# Design review: a minibinder against an SCO family protein

The target is an SCO family protein from Pseudomonadota, possibly a single domain of it: METKAGIWHPVLAAIVVMALSPAANGGTAETGKREVPTVGKPIAGHIGGPFTLVDHNGDTVTDADFHGRFMLIYFGYTFCPDVCPTAAIMMTHTLEELGEQEAKVTPIIISIDPERDRPDGMKDYVSHFHPRMVGLTGSPEQVAVAIEAYKVYAVKVFEEGWGVDDYFVYHSDVIYFMGPDGEYLDHFGSGSTPKVMAARMRAHMGGSPPRP

The starting design is a 93-residue minibinder: MNYFDVIFTLKEIKAVFRSIAINYDPIKSLKKIIKNNGSKNTPVLKKVLREREKTFKESKEFLKKAIEKHLKSDDDDDKEEVKELREKLDKLN

Predicted starting complex, target first:
């Protein structure tokens, strides 16, 4: 029997390779069999869970420290050549669209690249965005727990001969909306807008429509 | 995209500029590696290079549009510094 295993996905393999352009701008390279969350479809499995991380002031924080408010969470990194700043900008303007409900939501960026993203670097980075933006990093082990809990896809791309800081991380382009008890409520991706995000967030927050 | 319906602040423009500038040196390094490797691993590396160059070009055009929208707006923070960033962006090749 000479049937080579795993030939059942020739079309899927080609699609995966061609679908390595997160954010629809086609600015990424790919490295194989990674699953990228799709906007408008539920992410499989349970999303969320306990984490222990280090904030941009160097303080140890847990998911429980954010409870009592909603969280708007993006997984990115400060060396990202692509869409990370655009996602953080969208989060900023989404919070502005919430008006009086803005204070109920904590905007958070969790680093997927803790080796380069130190607390001081995260502090400088988040200072470009919403005044209450929280930057979280930690040890590689701490960040891996958060990545797994939120079902984030992240892959380092490195080639021999590159400088130590030349590597890229391909990752999910997803913004998570979490409730006050840490429960998953919704997610957003590229192609969303501040107004659309704010409207969907309000629907989870109590269903009150915004006044003009 | 609809996020062009908002006006970026100077700080937001700086963040996007920083992201674009980060990609500049890795593109140059990747071109050198491909040239030095001949045919070895070249198809994958050429695909990575094409995607990086496409992102770099598209991100520059995106930021140029965001800069022009800021300069035309009533939101007035630091228009001179935004103009300086536009000049720096034009020099990134």
């Amino acid at each position: 029997m000479e049937t080579k295993a795993g030939i059942w996905h020739p079309v899927l393999a080609a699609i995966v390779v061609m679908a390595l352009s997160p954010a629809a701008n086609g600015g990424t390279a790919e490295t194989g069999k990674r699953e990228v969350p799709t906007v408008g479809k539920p992410i499989a499995g349970h999303i969320g869970g306990p984490f222990t991380l280090v904030d941009h002031n160097g303080d140890t924080v847990t998911d429980a420290d954010f409870h009592g408010r909603f969280m708007l969470i993006y997984f990115g990194y400060t060396f990202c050549p692509d869409v990370c700043p655009t996602a953080a900008i969208m989060m900023t303007h989404t919070l502005e669209e919430l008006g009086e409900q803005e204070a109920k939501v904590t905007p958070i960026i969790i680093s997927i690249d803790p080796e380069r993203d130190r607390p001081d670097g995260m502090k400088d980075y988040v200072s470009h965005f919403h005044p209450r933006m929280v930057g979280l990093t930690g040890s590689p082990e701490q960040v891996a727990v958060a990545i797994e809990a939120y079902k984030v896809y992240a892959v380092k791309v490195f080639e021999e001969g590159w400088g130590v800081d030349d590597y890229f991380v391909y990752h999910s382009d997803v913004i998570y909306f979490m409730g006050p008890d840490g429960e998953y409520l919704d997610h957003f991706g590229s192609g969303s807008t501040p107004k659309v995000m704010a409207a969907r967030m309000r629907a989870h927050m109590g269903g009150s429509p915004p006044r003009p | 995209m609809n996020y062009f319906d908002v006006i970026f602040t100077l700080k937001e423009i700086k963040a996007v500029f920083r992201s674009i500038a980060i990609n500049y040196d890795p593109i140059k390094s990747l071109k050198k590696i491909i040239k030095n490797n001949g045919s070895k691993n070249t198809p994958v590396l050429k695909k990575v290079l094409r995607e990086r160059e496409k992102t770099f070009k598209e991100s520059k055009e995106f930021l140029k549009k965001a800069i022009e929208k800021h300069l035309k707006s009533d939101d007035d923070d630091d228009k001179e510094e935004v103009k300086e960033l536009r000049e720096k962006l034009d020099k990134l090749n």

The binder's first helix lies along the target loop from Thr78 to Asp82 and a neighboring surface formed by target Pro85, Ile89, His93, His128 and Phe129. Its second helix reaches target Asp82, Glu159 and Phe168. All structures and binding effects here come from model predictions, so experiments might show something different.

Each variant carries substitutions in the binder and is compared with the parent, the best design up to that point.

## 1. E12D and E51L

Binder Glu12 rests against target Ile89 and His93 and hydrogen-bonds to the histidine, while binder Glu51 has no steady partner. The result is a large predicted loss of binding. The variant cannot be placed reliably on the target, so contacts do not reveal which substitution is responsible.

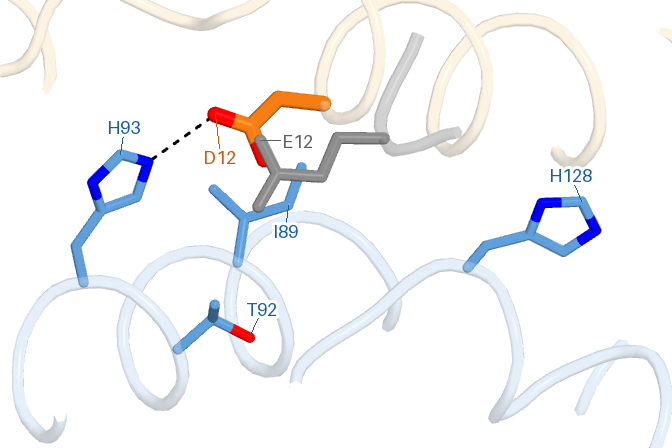
E12D beside target Ile89, His93 and His128, with the old side chain gray, the new one orange and target residues blue. Throughout, dashed lines are the polar contacts of just the one model drawn; the description keeps to bonds found in a majority of the models.

## 2. E12V and I22V

Valine replaces both binder Glu12, the hydrogen-bond partner of target His93, and binder Ile22, which lies against target Phe79. Predicted binding drops sharply, and no dependable pose emerges. Valine's side chain cannot hydrogen-bond and offers less surface than isoleucine, so either change could contribute.

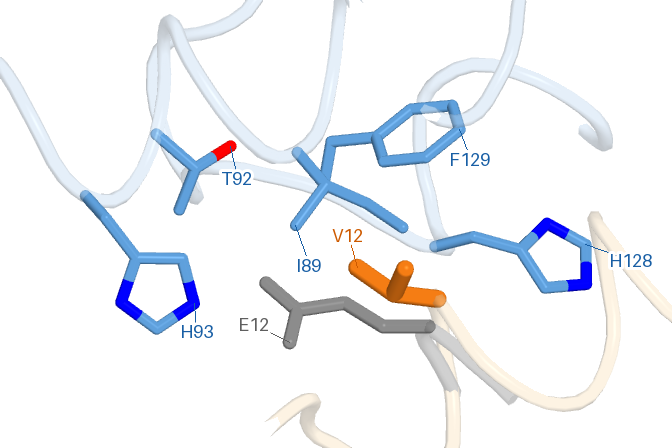
E12V laid onto the parent's pose, near target Ile89, His93 and Phe129.

## 3. I22R and N41L

Binder Ile22 contacts target Phe79, whereas Asn41, in a binder loop, makes no lasting contact. The pair is predicted to diminish binding greatly.

Arg22 still meets target Phe79 and hydrogen-bonds to target Thr78, while Leu41 stays unengaged. In the shifted pose, binder Arg18 leaves Thr78 for a salt bridge with target Asp124. The new arginine may displace an existing interaction more than it adds one.

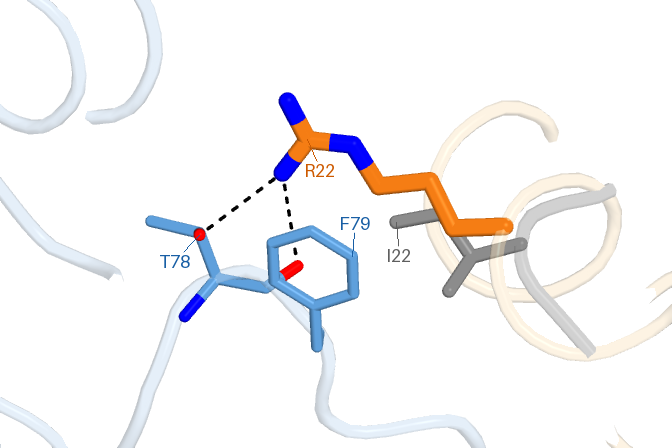
I22R with target Thr78 and Phe79.

## 4. R18Y, V48L and T55K

Binder Arg18 hydrogen-bonds to the backbone of target Thr78. On the binder's second helix, Val48 has no steady partner and Thr55 touches target Asp82. A large predicted loss follows, with no trustworthy pose. Removing the arginine's hydrogen bond is one possible cause, but the three effects cannot be separated.

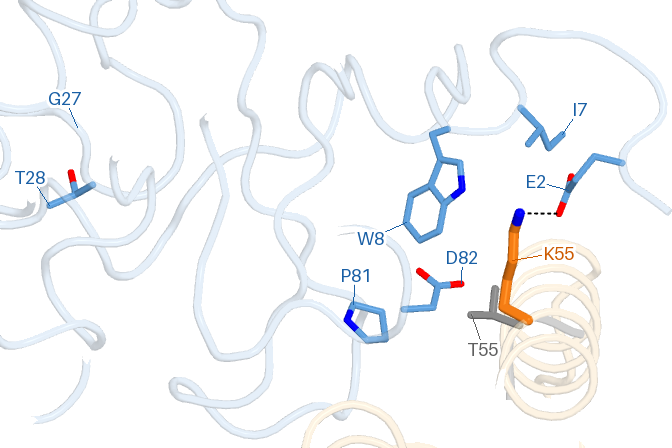
T55K with target residues including Trp8, Pro81 and Asp82.

## 5. V16Y and I22M

In the binder's first helix, Val16 grazes target Pro85 and Ile89, and Ile22 sits against target Phe79. This variant is predicted to diminish binding. The pose moves, with binder Tyr16 on target Pro85 and binder Met22 still on Phe79, so the contacts offer no clear explanation.

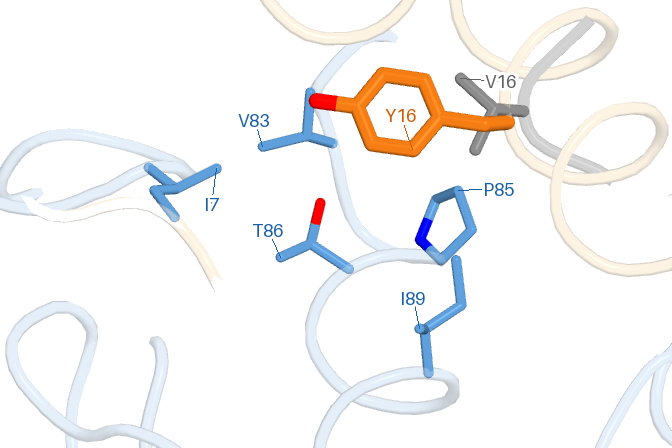
V16Y among target Val83, Pro85, Thr86 and Ile89.

## 6. S19N, I33R and E51F

Binder Ser19 hydrogen-bonds to the target backbone at Cys80, Pro81 and Asp82 and touches target Pro85. Binder Ile33 only brushes the target loop from Glu160 to Trp162, and binder Glu51 is unengaged. Together the substitutions give a predicted gain, and this variant becomes the parent.

In a shifted pose, Asn19 retains the Cys80 bond and Pro85 contact, and binder Asn23 also bonds to the Cys80 backbone. Arg33 lies against target Trp162, bonds to the backbone of target Gly161 and forms a salt bridge with target Asp166. Phe51 meets target Met18 and Phe168. Charge pairing and added nonpolar contact plausibly help, though no single substitution can take the credit.

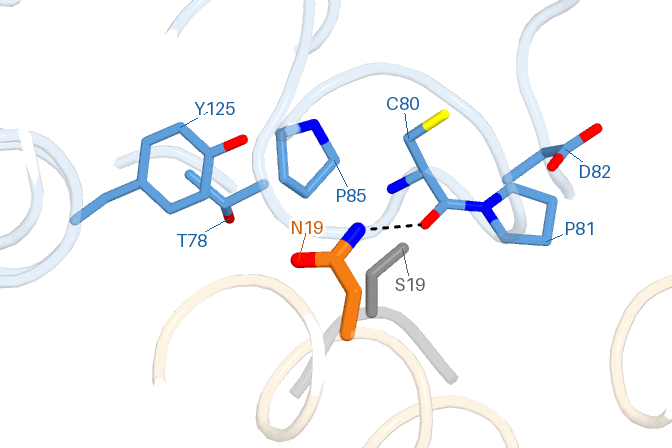
S19N beside target Cys80, Pro81, Asp82 and Pro85.

## 7. R18Q and V48F

In the new parent, binder Arg18 bonds to the backbone of target Thr78, and binder Val48 touches target Trp162. The outcome is a predicted loss. Phe48 reaches target Trp162 and Phe168, but Gln18 only skims target Asp124 and His128. The lost hydrogen bond may outweigh the added packing, or the ring may fit poorly.

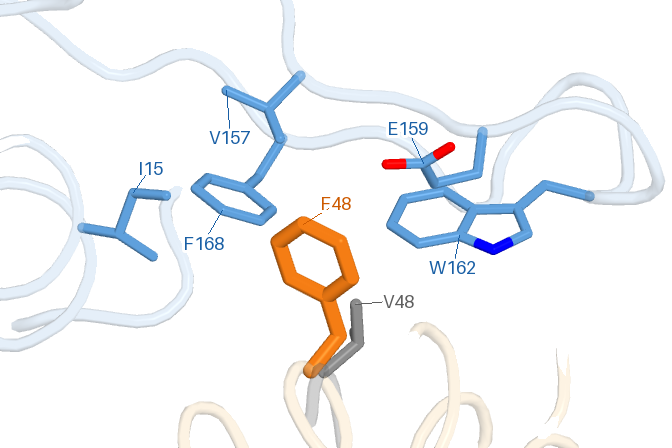
V48F near target Glu159, Trp162 and Phe168.

## 8. M1F, N19F and L45M

Binder Met1 lightly touches target Asp82, Val83 and Thr86. Binder Asn19 bonds to the target Cys80 backbone, and binder Leu45 rests on target Trp162. Predicted binding falls steeply, and the pose becomes uncertain. A bulky ring may be hard to fit where asparagine meets the target backbone, although the other substitutions could also matter.

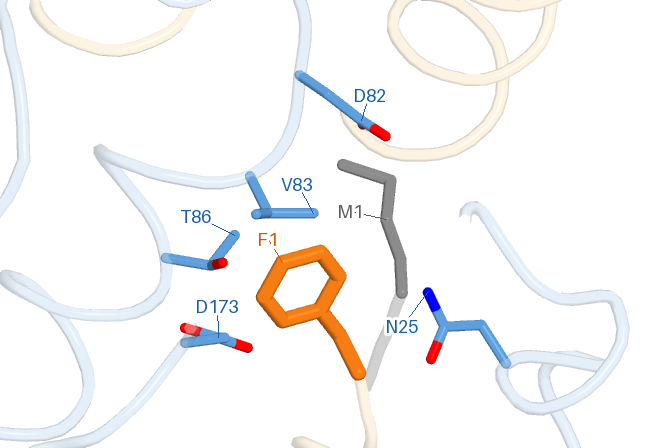
M1F laid onto the parent's pose, near target Asp82, Val83 and Thr86.

## 9. F4G and V16L

Phe4, in the binder's N-terminal loop, contacts target Ile89, Met90 and Pro194, while binder Val16 grazes target Pro85 and Ile89. Predicted binding is essentially unchanged, and the parent stays.

Gly4 makes almost no contact, but Leu16 settles against target Pro85 and Ile89. As the pose shifts, binder Tyr3 meets target Thr86 and Met90. These additions may compensate for the missing ring.

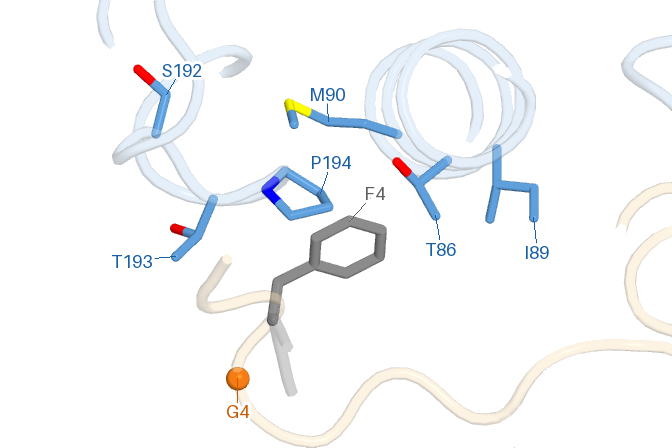
F4G with target Ile89, Met90, Thr193 and Pro194.

## 10. V6F and A15S

Binder Val6 touches target His93, and binder Ala15 sits against target His128 and Phe129. These substitutions bring a large predicted loss.

Phe6 adds contacts with target Ile89 and Pro194, and Ser15 keeps alanine's partners, but the pose moves and binder Phe4 leaves target Met90. A hydroxyl may be unwelcome against the two target rings, or Phe6 may disturb the binder's loop.

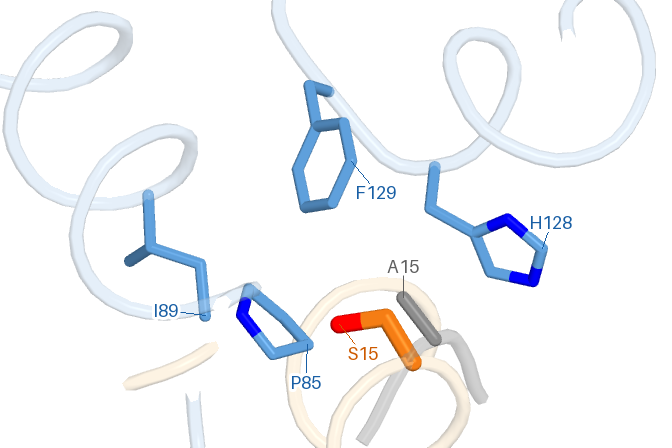
A15S among target Pro85, Ile89, His128 and Phe129.

## 11. F4Y and K11Q

Binder Phe4 lies on target Ile89, Met90 and Pro194, and binder Lys11 on target His128. Binding is predicted to stay about level, so neither substitution is kept. In an adjusted pose, Tyr4 retains Met90 and hydrogen-bonds to target Thr86, while Gln11 retains His128. That histidine contact apparently does not require a positive charge.

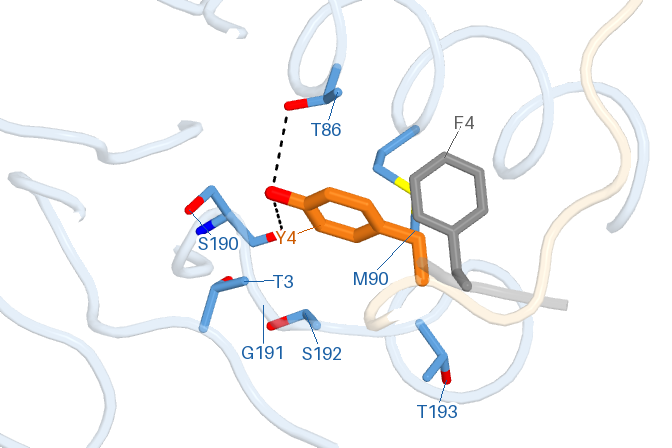
F4Y near target Thr86, Met90 and Thr193.

## 12. N2T, N19W and N23S

Binder Asn2 skims target Ser190 and Gly191. Binder Asn19 and Asn23 both bond to the target Cys80 backbone, and touch target Pro85 and Pro81 respectively. The variant is predicted to diminish binding substantially.

Trp19 keeps the bond and spreads over the target loop, but Thr2 and Ser23 have no steady partners. Binder Arg18 trades its bond to target Thr78 for target Asp124, and binder Ile22 leaves target Phe79. The large indole may push the helix out of position despite making more contacts itself.

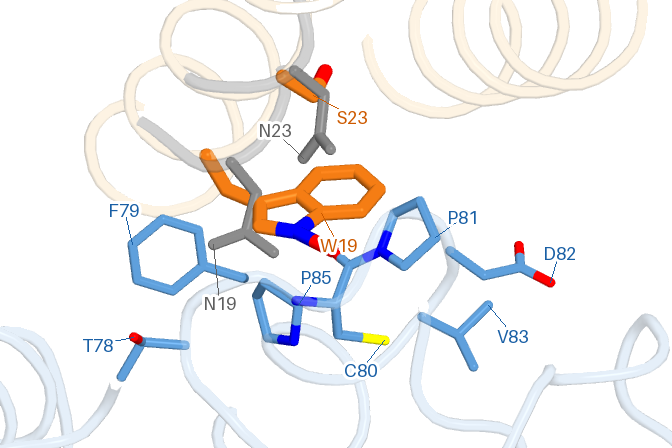
N19W and N23S along target Thr78 to Val83, with Pro85 nearby.

## 13. M1L, K11Y and K14H

Binder Met1 brushes target Asp82, Val83 and Thr86. Binder Lys11 rests on target His128, which binder Lys14 only just reaches. The predicted loss is large. The pose shifts and Leu1 is unengaged, yet Tyr11 and His14 meet the target much as the lysines do. These contacts leave the size of the loss unexplained.

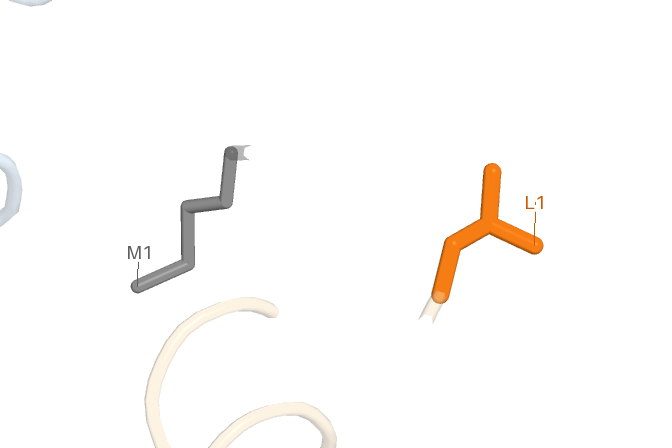
M1L with the old binder laid onto the new pose and no target residue close enough to draw.

## 14. F8E, F51L and R52N

Binder Phe8 covers target Ile89, binder Phe51 contacts target Met18 and Phe168, and binder Arg52 bonds to the backbone of target Asp166. Replacing all three greatly diminishes predicted binding.

In the altered pose, Glu8 merely grazes target His93, Leu51 moves to target Tyr170, and Asn52 touches target Phe168 without the backbone bond. Losing aromatic packing at two separate patches is a likely contributor.

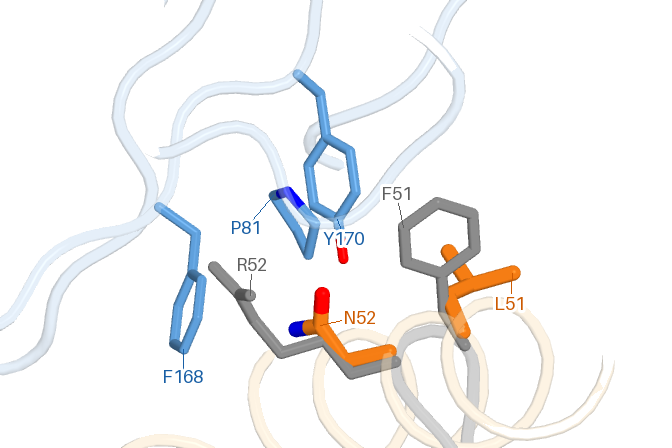
F51L and R52N, with the old binder laid onto the new pose, beside target Pro81, Phe168 and Tyr170.

## 15. F4G and E12D

Binder Phe4 contacts target Ile89, Met90 and Pro194, and binder Glu12 bonds to target His93. There is no appreciable predicted change, and the parent is retained.

Asp12 preserves the His93 bond. Gly4 is unengaged, but the pose shifts and binder Met1 takes over target Met90, perhaps compensating. Aspartate is thus tolerated here, suggesting that the loss in variant 1 reflects E51L or the different sequence context.

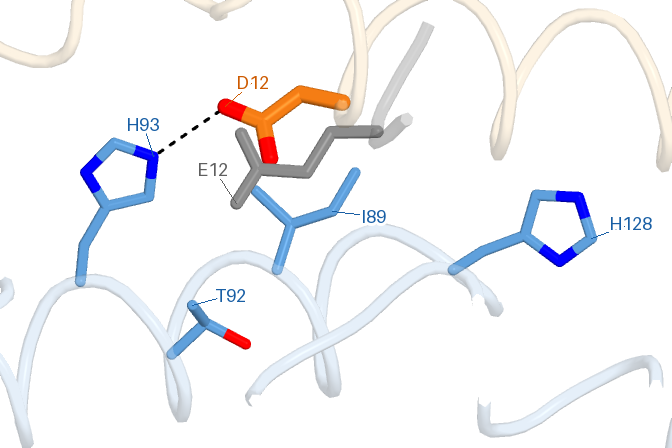
E12D with target Ile89, Thr92, His93 and His128.

## 16. P26K and V48L

Pro26, in the binder's first helix, has no steady target contact, while Val48 in the second touches target Trp162. The pair is predicted to boost binding and is carried forward in a new parent.

Leu48 spans target Trp162, Asp166 and Phe168, whereas Lys26 only brushes target Asp165. As the pose adjusts, binder Phe51, Arg52 and Phe62 gain contacts with target Pro81, Phe168 and Val83 respectively, and binder Asn23 lets go of the target loop. Leucine may fill the aromatic patch better, and removing proline may steady the helix, but neither effect is isolated.

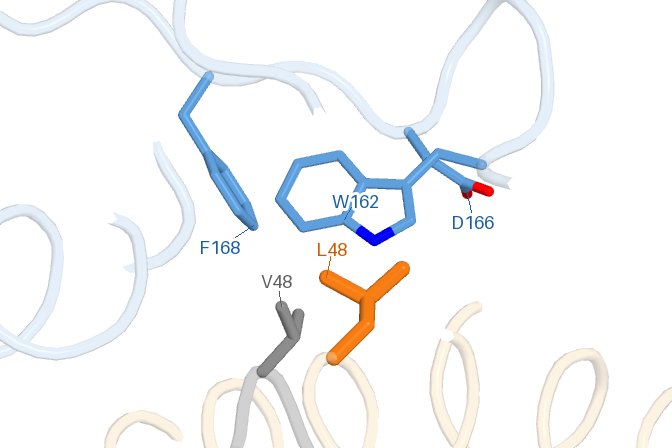
V48L against target Trp162, Asp166 and Phe168.

## 17. N19Q and L45A

Binder Asn19 bonds to the target Cys80 backbone and touches target Pro85, while binder Leu45 now only grazes target Gly161. The changes produce a predicted loss.

Gln19 keeps both contacts and adds a bond to the target Thr78 backbone, and Ala45 has no steady partner. The contacts do not readily explain the result, though the longer amide may favor a less suitable pose.

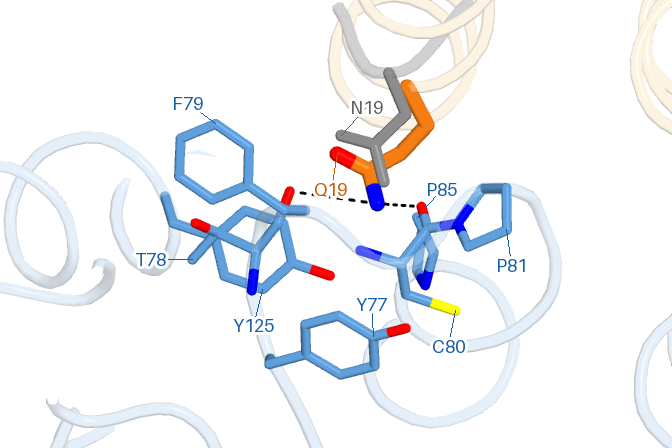
N19Q beside target Thr78, Cys80 and Pro85.

## 18. A15H and V16L

Binder Ala15 nestles against target His128 and Phe129, and binder Val16 skims target Val83, Pro85 and Ile89. Predicted binding diminishes sharply.

His15 additionally reaches target Pro85 and Tyr125, and Leu16 meets target Ile89. However, binder Arg18 loses its bond to target Thr78, and binder Asn19 comes off Pro85. Since V16L is tolerated in variant 9, albeit in another context, crowding by histidine is the likelier cause.

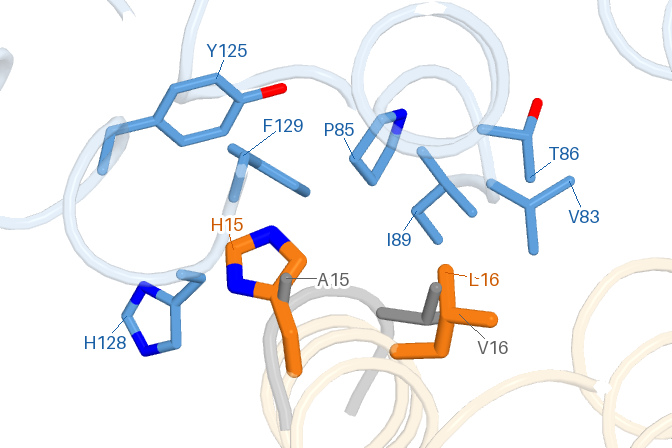
A15H and V16L among target Pro85, Ile89, Tyr125, His128 and Phe129.

## The resulting design

The best design overall is variant 16: MNYFDVIFTLKEIKAVFRNIAINYDKIKSLKKRIKNNGSKNTPVLKKLLRFREKTFKESKEFLKKAIEKHLKSDDDDDKEEVKELREKLDKLN

It carries S19N, P26K, I33R, V48L and E51F, and shows a large predicted gain over the start, with a confidently modelled interface.

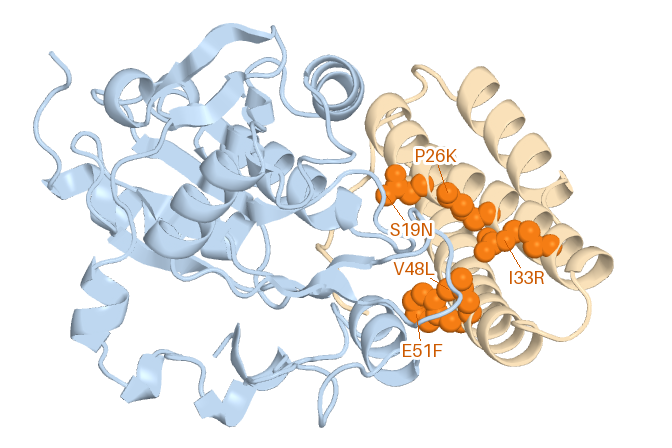
The whole final complex, with the target pale blue, the binder pale orange and side chains that differ from the start as orange spheres.

## What this target wants from a binder

The predictions favor a first helix that fits closely along the target's Thr78 to Pro85 segment. Binder Arg18 hydrogen-bonds to target Thr78, a compact polar residue at binder position 19 bonds to the target Cys80 backbone, and binder Ile22 covers target Phe79. Nearby, they favor a small, nonpolar Ala15 against target His128 and Phe129, and an acidic residue at binder position 12 for target His93. Binder Phe8 and Val6 add nonpolar cover for target Ile89 and His93.

Both predicted gains add contact around target Trp162, Asp166 and Phe168. The favored binder combination there is aliphatic Leu48, aromatic Phe51 and positively charged Arg33, which pairs with the aspartate. Binder Arg52 also lies on target Phe168, and binder Lys47 forms a salt bridge with target Glu159.

Binder position 4 appears adaptable when other contacts compensate. The predictions disfavor variants that enlarge position 19 beyond asparagine, replace Ala15, Arg18 or Ile22, or remove the rings at 8 and 51 together. Because every variant combines substitutions, these preferences remain inferences. Extra contacts at one residue often accompany a predicted loss when neighbors lose theirs, so the favored additions are those that leave the first helix's main contacts in place.